Client: The target is a DUF559 domain-containing protein from Actinomyces, possibly a single domain of it, and the binder is a 65-residue minibinder.

Target: MVEAGAVKIMRGVYLQPAPRLAPWEQLREATLARAAAALHTHPSAVCLTHEAAAIAHGYTCLTTEPDIHIAVPKVPTGGRRPLPTLTYTAEDGHTFRGRKVSLVRSTRLPRSEEVDVVDGLRVTNPLQTAVDCACDLPAREAICIVDSIFCKTCEADRFTRNCLGPTPEELRATLLAMLERYPRRPGLRRARAVLAIASPFSESPGESILRWAVHAAGLPEAVPQLCWQSREDSSTFFLDLGWEARKLDLEFDGYVKYGGSEDLRAEKSREMRLRRDGWRIERFEWSEIKKPHELAARLTSLFPADVVRNARPVRDLWL

Starting binder: SRTKPRFILGPDPEYHAPVMTKSEAELQKELLKKAADPKITKEEFEKVNKEARELFQKVLRKLRR

In silico complex, binder last:
């Protein structure tokens, strides 16, 4: 928070900076502030849609600075307008410039009963948000939001695989039926492909992208949050994405922070137990998740030649 | 814990420059600087916001002419 005045987030709208936010908190605040400003400057807007709606509901999102989508009755000229680029402070104190963000106005209006209010923001409800994201975002980005919606809607127990809410199959069927309202909407093939692989068991964007890459490369289906019990002491561990018969475990390390040397020792112990039982553990960092073609190639290299020869990339997951 | 962003509504000295005086542009810059002060009280923030909004209304009236 250096000498700068209140921050322009939109023409005529300035944000009071909040003190002492972590970088991820600054990015979240900027997104919600832009969303609020968009609704304020467009009194006829029905609601936020897509990523901003997802973030307002508390769903996870791959992009840290999404475009701001609003549904409006009329758009006088072009639907896309650039917003001011913002500057953030890293944890070491240096500043960095954010990405280009646009305000995107669309005349595709949700049904009135499919608009929620969350913390004073009008947003599409979870189902319409999933449909909009699945149709309009790249599949790799959409699956992160859609999985989060499945996770929070199904309320699945990773031990029993039972759901307090709808099953994943029921939720999928509902969302696919919603797509039939829009027979001419761009992105329906992508949306069907995203919905086909959506799961309540991927607990972060990195896990969603790993599972997306397995499906997109046409590799054998893995189990997210695969339950494994140690033979040594009957401890239970959950693998981010696993094949039990192949003893292959894919782990995403981009968001996990170890709180101290005890957490690090526990993870080393877990890894050693898995390796003693014959498991192959492959760890993936955020830098690898960001490179989808290289990620798919690396995943493919983990399988025998006969599996690779029979793998058929799923074209619509690459859209 | 902050549940909603706190906004100042006011003229944009770059965009609205054709109808703003130099003193109006400087006032807006000073109001935005005050609004960003980490020690600003809620009462002071609301006063700054009110002043910026009044300035904005004055500028918007000039645009309608």
């Amino acid at each position: 928070m250096v000498e700068a005045g209140a921050v322009k987030i939109m023409r005529g709208v300035y944000l009071q900076p909040a003190p002492r936010l972590a970088p991820w908190e600054q990015l979240r605040e900027a997104t919600l502030a832009r969303a609020a400003a968009a609704l304020h400057t467009h009194p006829s807007a029905v609601c936020l849609t897509h990523e901003a709606a997802a973030i307002a509901h508390g769903y996870t999102c791959l992009t840290t600075e999404p475009d701001i989508h609003i549904a409006v009755p009329k758009v006088p000229t072009g639907g896309r307008r650039p917003l001011p680029t913002l500057t953030y402070t890293a944890e070491d104190g240096h500043t960095f410039r954010g990405r280009k963000v646009s305000l995107v106005r669309s005349t595709r209006l949700p049904r009135s009963e499919e608009v929620d209010v969350v913390d004073g923001l009008r947003v599409t409800n979870p189902l319409q948000t999933a449909v909009d994201c699945a149709c309009d975002l790249p599949a790799r980005e959409a699956i992160c939001i859609v999985d989060s919606i499945f996770c929070k809607t199904c309320e699945a127990d990773r031990f029993t695989r039972n759901c307090l809410g709808p099953t994943p199959e029921e939720l999928r069927a509902t969302l696919l039926a919603m797509l039939e309202r829009y027979p001419r909407r761009p992105g329906l093939r992508r949306a069907r492909a995203v919905l086909a692989i959506a799961s309540p068991f991927s607990e972060s964007p990195g896990e969603s992208i790993l599972r997306w890459a397995v499906h997109a490369a046409g590799l054998p289906e893995a189990v997210p949050q695969l339950c494994w019990q140690s033979r040594e002491d009957s401890s239970t561990f959950f693998l981010d994405l696993g094949w039990e018969a192949r003893k292959l475990d894919l782990e995403f390390d981009g968001y996990v922070k170890y709180g101290g040397s005890e957490d690090l020792r526990a993870e080393k112990s877990r890894e050693m137990r898995l390796r003693r039982d014959g498991w192959r553990i492959e760890r993936f960092e955020w830098s690898e998740i960001k490179k989808p073609h290289e990620l798919a190639a690396r995943l493919t290299s983990l399988f025998p030649a006969d599996v690779v020869r029979n793998a058929r990339p799923v074209r619509d997951l690459w859209l | 814990s902050r549940t909603k962003p706190r906004f100042i509504l006011g003229p944009d000295p770059e965009y609205h420059a054709p109808v703003m005086t130099k003193s109006e542009a400087e006032l807006q810059k000073e109001l935005l600087k005050k609004a960003a002060d980490p020690k600003i009280t809620k009462e002071e923030f609301e006063k700054v916001n009110k002043e910026a909004r009044e300035l904005f209304q004055k500028v918007l009236r000039k645009l309608r002419r």

Where is the site?

Consultant: It centres on the target strand around Tyr14, which pairs with the binder's strand, and includes neighbouring loops and a helix carrying Ala33, Ala36 and His40. Every structure and outcome here is a model's prediction, not an experimental result. Each mutant is built on and compared with the template, the best design so far.

Client: Is the Ile8Met mutant a better binder than the template?

Consultant: No, it is predicted to be far poorer. Binder Ile8 pairs its backbone with target Tyr14, and the mutant has no reliable pose. Methionine has the same backbone, so isoleucine's branched shape may help hold the strand.

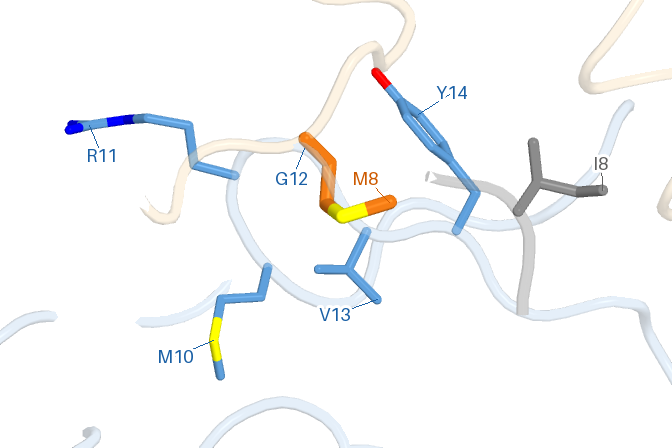
Ile8Met overlaid on the template pose, with the old side chain gray, the new one orange and target residues, including Val13 and Tyr14, blue. Here and below, any dashes link polar atoms that lie close in one sampled model; some don't hold up in repeat predictions, and the text doesn't count them.

Client: How would you describe the impact of Asp12Thr?

Consultant: Strongly negative, by prediction. Asp12, in a binder loop, forms a salt bridge with target Lys8. Neutral threonine cannot replace that charge, which may be why docking becomes uncertain.

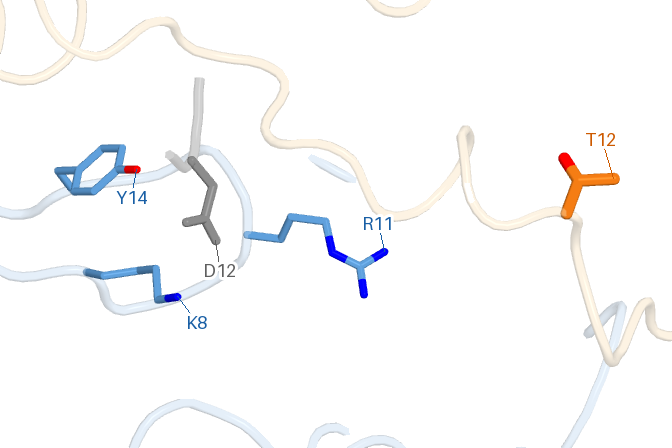
Asp12Thr overlaid near target Lys8, Arg11 and Tyr14.

Client: Should I worry that Lys29Arg might wreck binding?

Consultant: No, it is expected to enhance it, and this mutant becomes the template. Neither residue, in the binder's first helix, holds a steady target contact, and binder Arg2 loses its bonds to target Gln16 and Glu29. The contacts don't explain the gain.

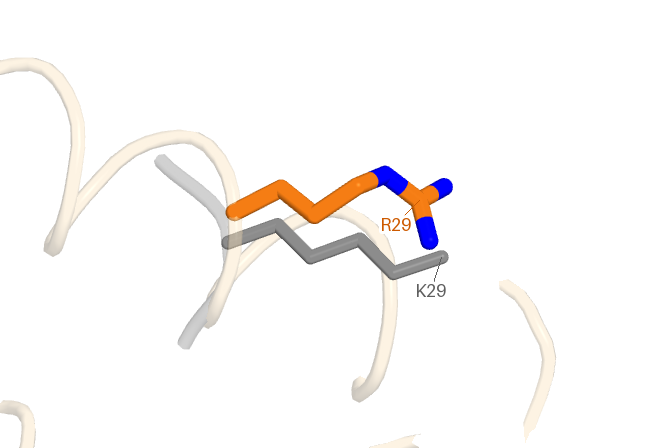
Lys29Arg, with no target residue near enough to draw.

Client: Assess whether Ala36Gly damages binding.

Consultant: It does; predicted binding suffers badly. Binder Ala36, in the first helix, rests against target Gly5 and Pro17, and the mutant cannot be placed reliably. Glycine removes a methyl group and loosens helices, either of which may matter in this template.

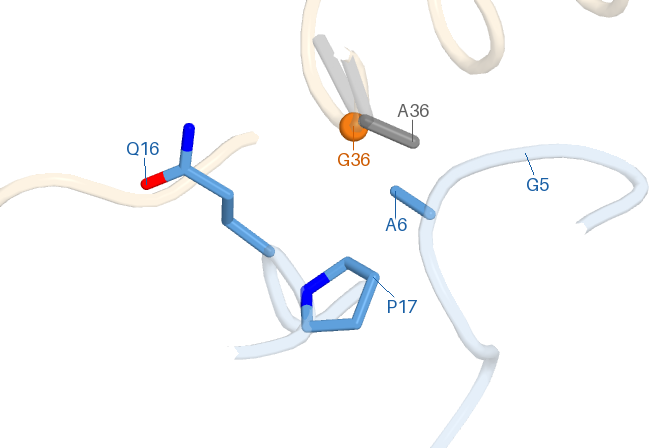
Ala36Gly overlaid near target Gly5, Ala6 and Pro17.

Client: Should Leu9Ala go into the affinity-maturation round?

Consultant: No; it seems to undermine modelled binding. Leu9, on the binder's strand, lies against target Val13 and His40, whereas alanine only grazes target Gly12. It is probably too short to cover that patch.

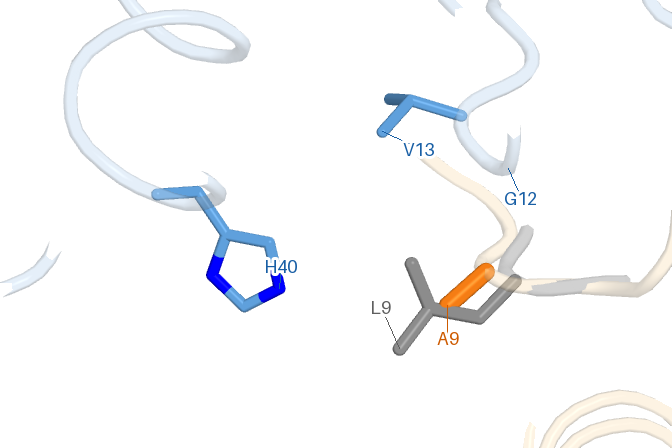
Leu9Ala with target Gly12, Val13 and His40.

Client: Does the mutant with Leu9Thr, Pro18Asp, Gln28Leu and Ala36Gly beat the template?

Consultant: Yes, it is the better predicted binder, and all four mutations carry forward. Thr9 brushes target Gly12 and His40, and Gly36 brushes target Gly5 and Ala6, both looser contacts than before. Binder position 18 still has no steady partner, and 28 still skims target Tyr14. Binder Asp12 gains contact with target Arg11, while binder Phe56 leaves target Gly12. No single mutation can take the credit, but Ala36Gly, harmful alone, is tolerated in this company.

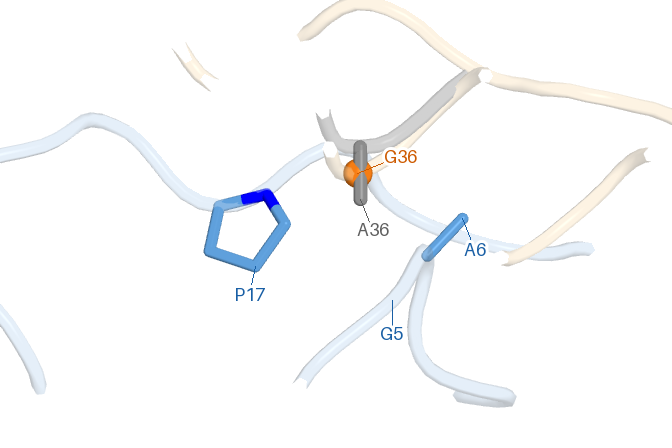
Ala36Gly with target Gly5, Ala6 and Pro17.

Client: What is the impact of Arg2Leu, Pro5Ala, Asp12Leu and Leu32Tyr together?

Consultant: Very negative, the prediction says, with no dependable pose. In the template, Arg2 grazes target Glu29, Pro5 meets target Ala33, Asp12 bridges to target Lys8, and Leu32 nestles against target Ala6 and Tyr14. Losing the salt bridge is one suspect among several.

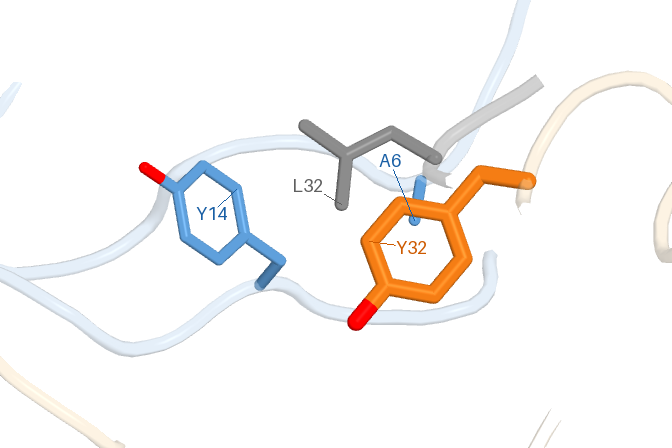
Leu32Tyr overlaid near target Ala6 and Tyr14.

Client: I'm worried about combining Arg6Pro, Tyr15Phe, Ser23Ala and Gly36Leu. Should I be?

Consultant: Yes, binding is predicted to worsen sharply, and no clear pose emerges. Binder Arg6 pairs its backbone with target Gln16, which proline, lacking an amide hydrogen, could disturb. Binder Tyr15 leans on target Arg11, Ser23 has no steady partner, and leucine at 36 might crowd target Gly5 and Ala6. These effects cannot be separated.

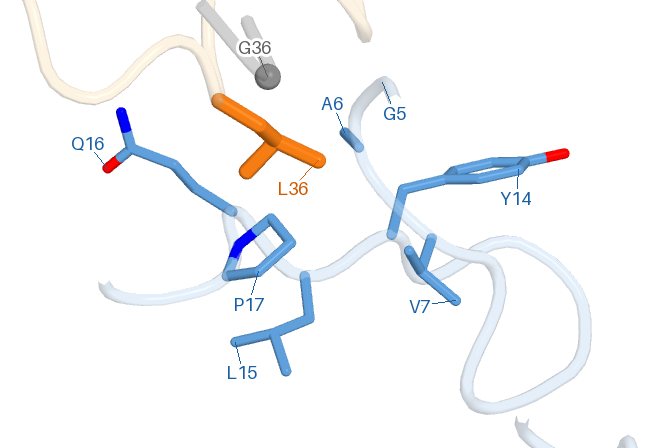
Gly36Leu overlaid near target Gly5, Ala6 and Pro17.

Client: Assess whether Phe7Tyr harms binding.

Consultant: It doesn't; predicted binding improves, giving a new template. On the binder's strand, phenylalanine contacts target Ile9, Val13, Leu15, Ala33 and Ala36, while tyrosine keeps only Val13 and Ala36. However, binder Thr3 now sits against target Leu21 and hydrogen-bonds to target Arg28 and Glu29. The added hydroxyl may reposition the ring in a way that helps the N-terminal loop settle.

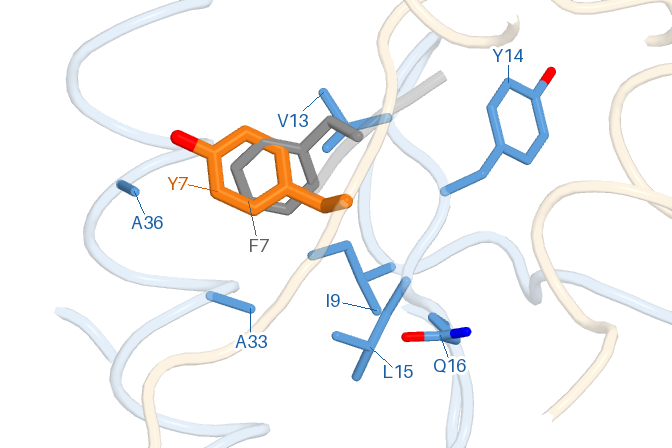
Phe7Tyr with target Ile9, Val13, Leu15, Ala33 and Ala36.

Client: Does Pro13Val belong in the maturation round?

Consultant: No; it severely undermines modelled binding and leaves the pose uncertain. Binder Pro13 only skims target Tyr14, so contacts explain little. Its rigid ring may shape the loop carrying binder Asp12.

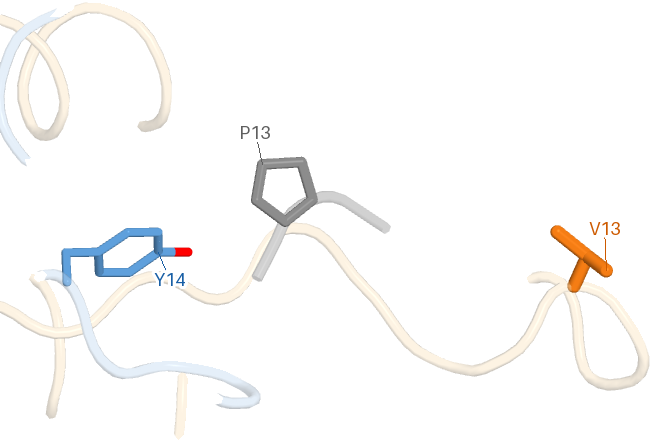
Pro13Val overlaid near target Tyr14.

Client: Is the mutant with Thr3Phe, Ile8Leu, Thr9Leu and Pro38Gln a better binder?

Consultant: No, it is computed to be much poorer. Phe3 lies against target Leu21, Glu25 and Glu29 but lacks threonine's hydrogen bonds. Leu8 keeps the strand pairing, Leu9 adds target Val13, and Gln38 trades a hydrogen bond to target Arg20 for one to Pro17. Binder Asp12 and Glu14 lose bonds to target Gly12 and Lys8, respectively. The added packing apparently cannot repay the lost polar contacts.

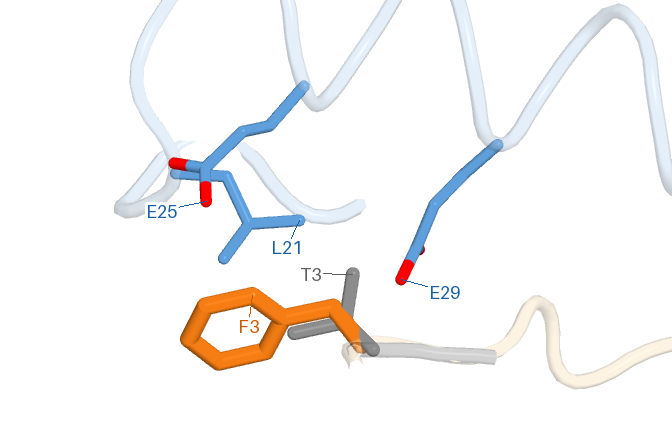
Thr3Phe with target Leu21, Glu25 and Glu29.

Client: How would you describe the effect of Arg6Asn?

Consultant: Heavily negative, going by the prediction. Asparagine keeps this loop position's contacts with target Gln16, but the pose shifts and binder Thr3 loses its hold. The cost probably lies there, away from the mutation.

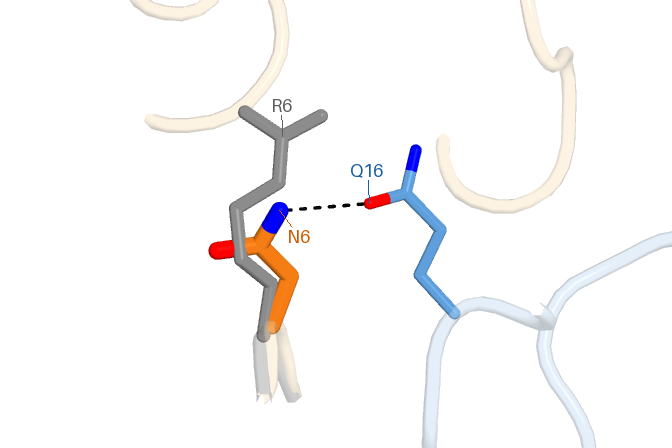
Arg6Asn with target Gln16.

Client: Should I be concerned about Gly10His, Tyr15Asp, Pro38Leu and Phe45Ser together?

Consultant: Yes, expected binding falls steeply, with no trustworthy pose. In the template, Gly10 and Pro38 make backbone hydrogen bonds to target Gly12 and Arg20, while the rings of Tyr15 and Phe45 rest on target Arg11 and Gln16. Bulk in place of glycine, or the loss of either ring, could contribute.

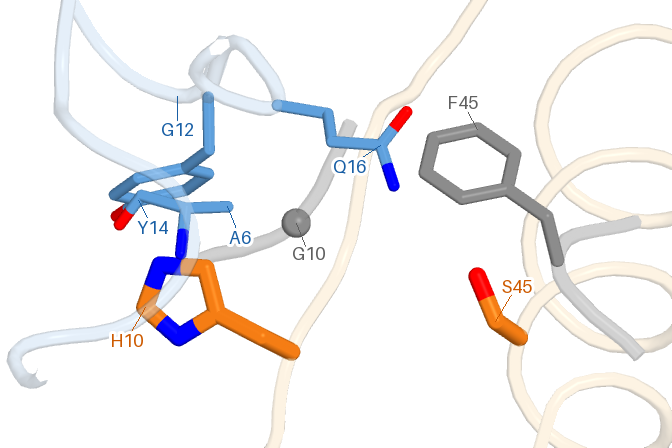
Gly10His and Phe45Ser overlaid near target Gly12, Tyr14 and Gln16.

Client: Assess whether Arg2Glu, Lys4Arg, Pro5Asn and Ile40Tyr damage binding.

Consultant: They do; modelled binding suffers greatly. Glu2 removes a like-charge pairing with target Arg28 but, like Tyr40, finds no steady partner. Arg4 moves its salt bridge from target Asp119 to Glu25. Asn5 hydrogen-bonds to target Ala33 but gives up proline's contacts with target Glu29 and Leu32. Binder Thr3 comes loose again, suggesting the remodelled loop fits less well.

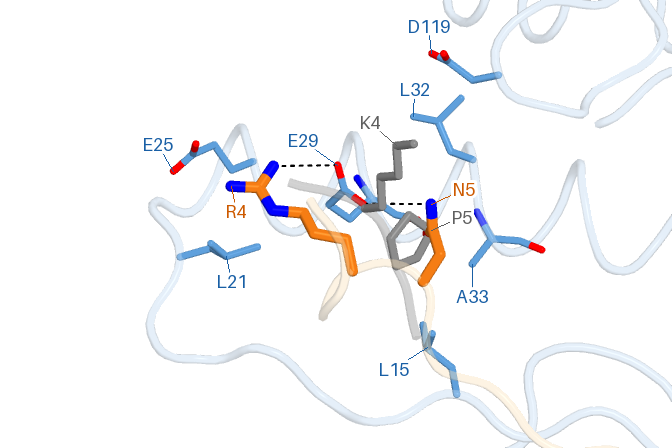
Pro5Asn and Lys4Arg with target Glu25, Glu29, Ala33 and Asp119.

Client: Should Ala35Ile go into affinity maturation?

Consultant: No; it is predicted to weaken binding greatly. This first-helix position keeps its backbone bond to target Gln16 and adds packing against target Ala6 and Tyr14, while binder Lys33 gains a bond to target Ala4. Yet binder Thr3 loses its contacts, so the extra bulk may alter how the binder sits.

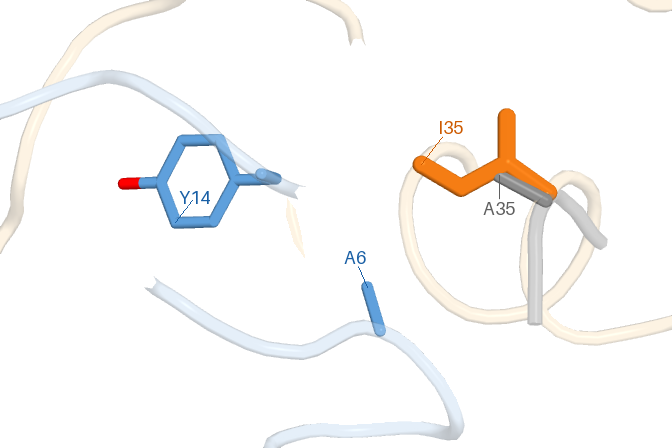
Ala35Ile with target Ala6 and Tyr14.

Client: Do Pro5Ser, Arg6Ser, Ile8Leu and Pro13Thr make a better binder?

Consultant: No, a far poorer one by prediction, without a settled pose. Template Pro5 lies on the target helix, Arg6 and Ile8 pair with target Gln16 and Tyr14, and Pro13 grazes that tyrosine. Removing both prolines may leave the loops too flexible, though no mutation is isolated.

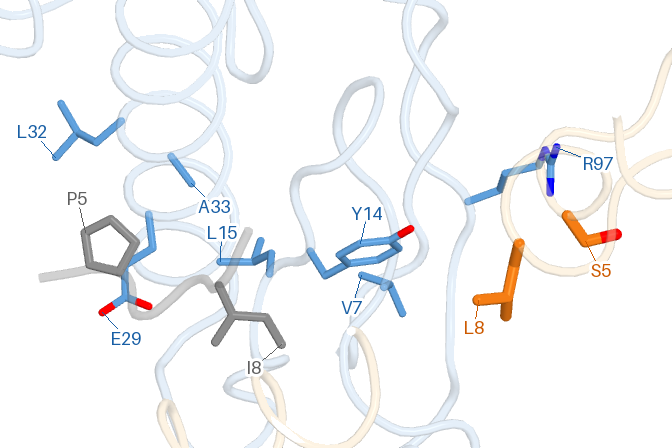
Ile8Leu and Pro5Ser overlaid near target Tyr14, Glu29, Leu32 and Ala33.

Client: What impact does Ile8Glu have?

Consultant: A large negative one is predicted, and no convincing complex forms. Binder Ile8 both pairs with target Tyr14 and presses against it. Charged, flexible glutamate probably suits that strand position poorly.

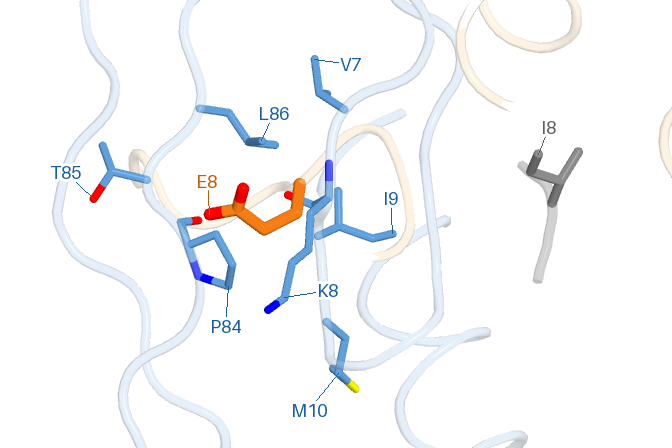
Ile8Glu overlaid near target Val7, Lys8, Ile9 and Met10.

Client: Which design is best overall?

Consultant: The template carrying Phe7Tyr, Leu9Thr, Pro18Asp, Gln28Leu, Lys29Arg and Ala36Gly. It is predicted to bind far better than the starting design, with a confidently modelled interface.

Its sequence: SRTKPRYITGPDPEYHADVMTKSEAELLRELLKKAGDPKITKEEFEKVNKEARELFQKVLRKLRR

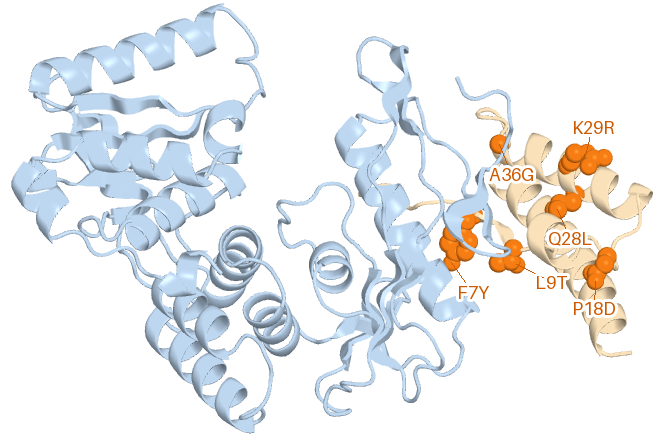
The whole final complex, with the target pale blue, the binder pale orange and side chains that differ from the start as orange spheres.

Client: What does this target want from a binder?

Consultant: The predictions favor backbone pairing of binder Arg6, Ile8 and Gly10 with target Gln16, Tyr14 and Gly12. Side chains matter there too: arginine at 6, tyrosine at 7, isoleucine at 8, and more than alanine at 9. On one flank, they favor binder Thr3 hydrogen-bonding to target Arg28 and Glu29. On the other, they favor acidic Asp12 and Glu14 facing target Lys8, with proline between them. Hydrophobic binder Leu32 and Phe45 cover target Tyr14 and Gln16, and position 35 does better small.

They argue against neutralising binder Asp12, replacing Ile8, or adding contacts at Thr3's expense. And as Ala36Gly shows, a mutation's predicted effect can depend on what accompanies it.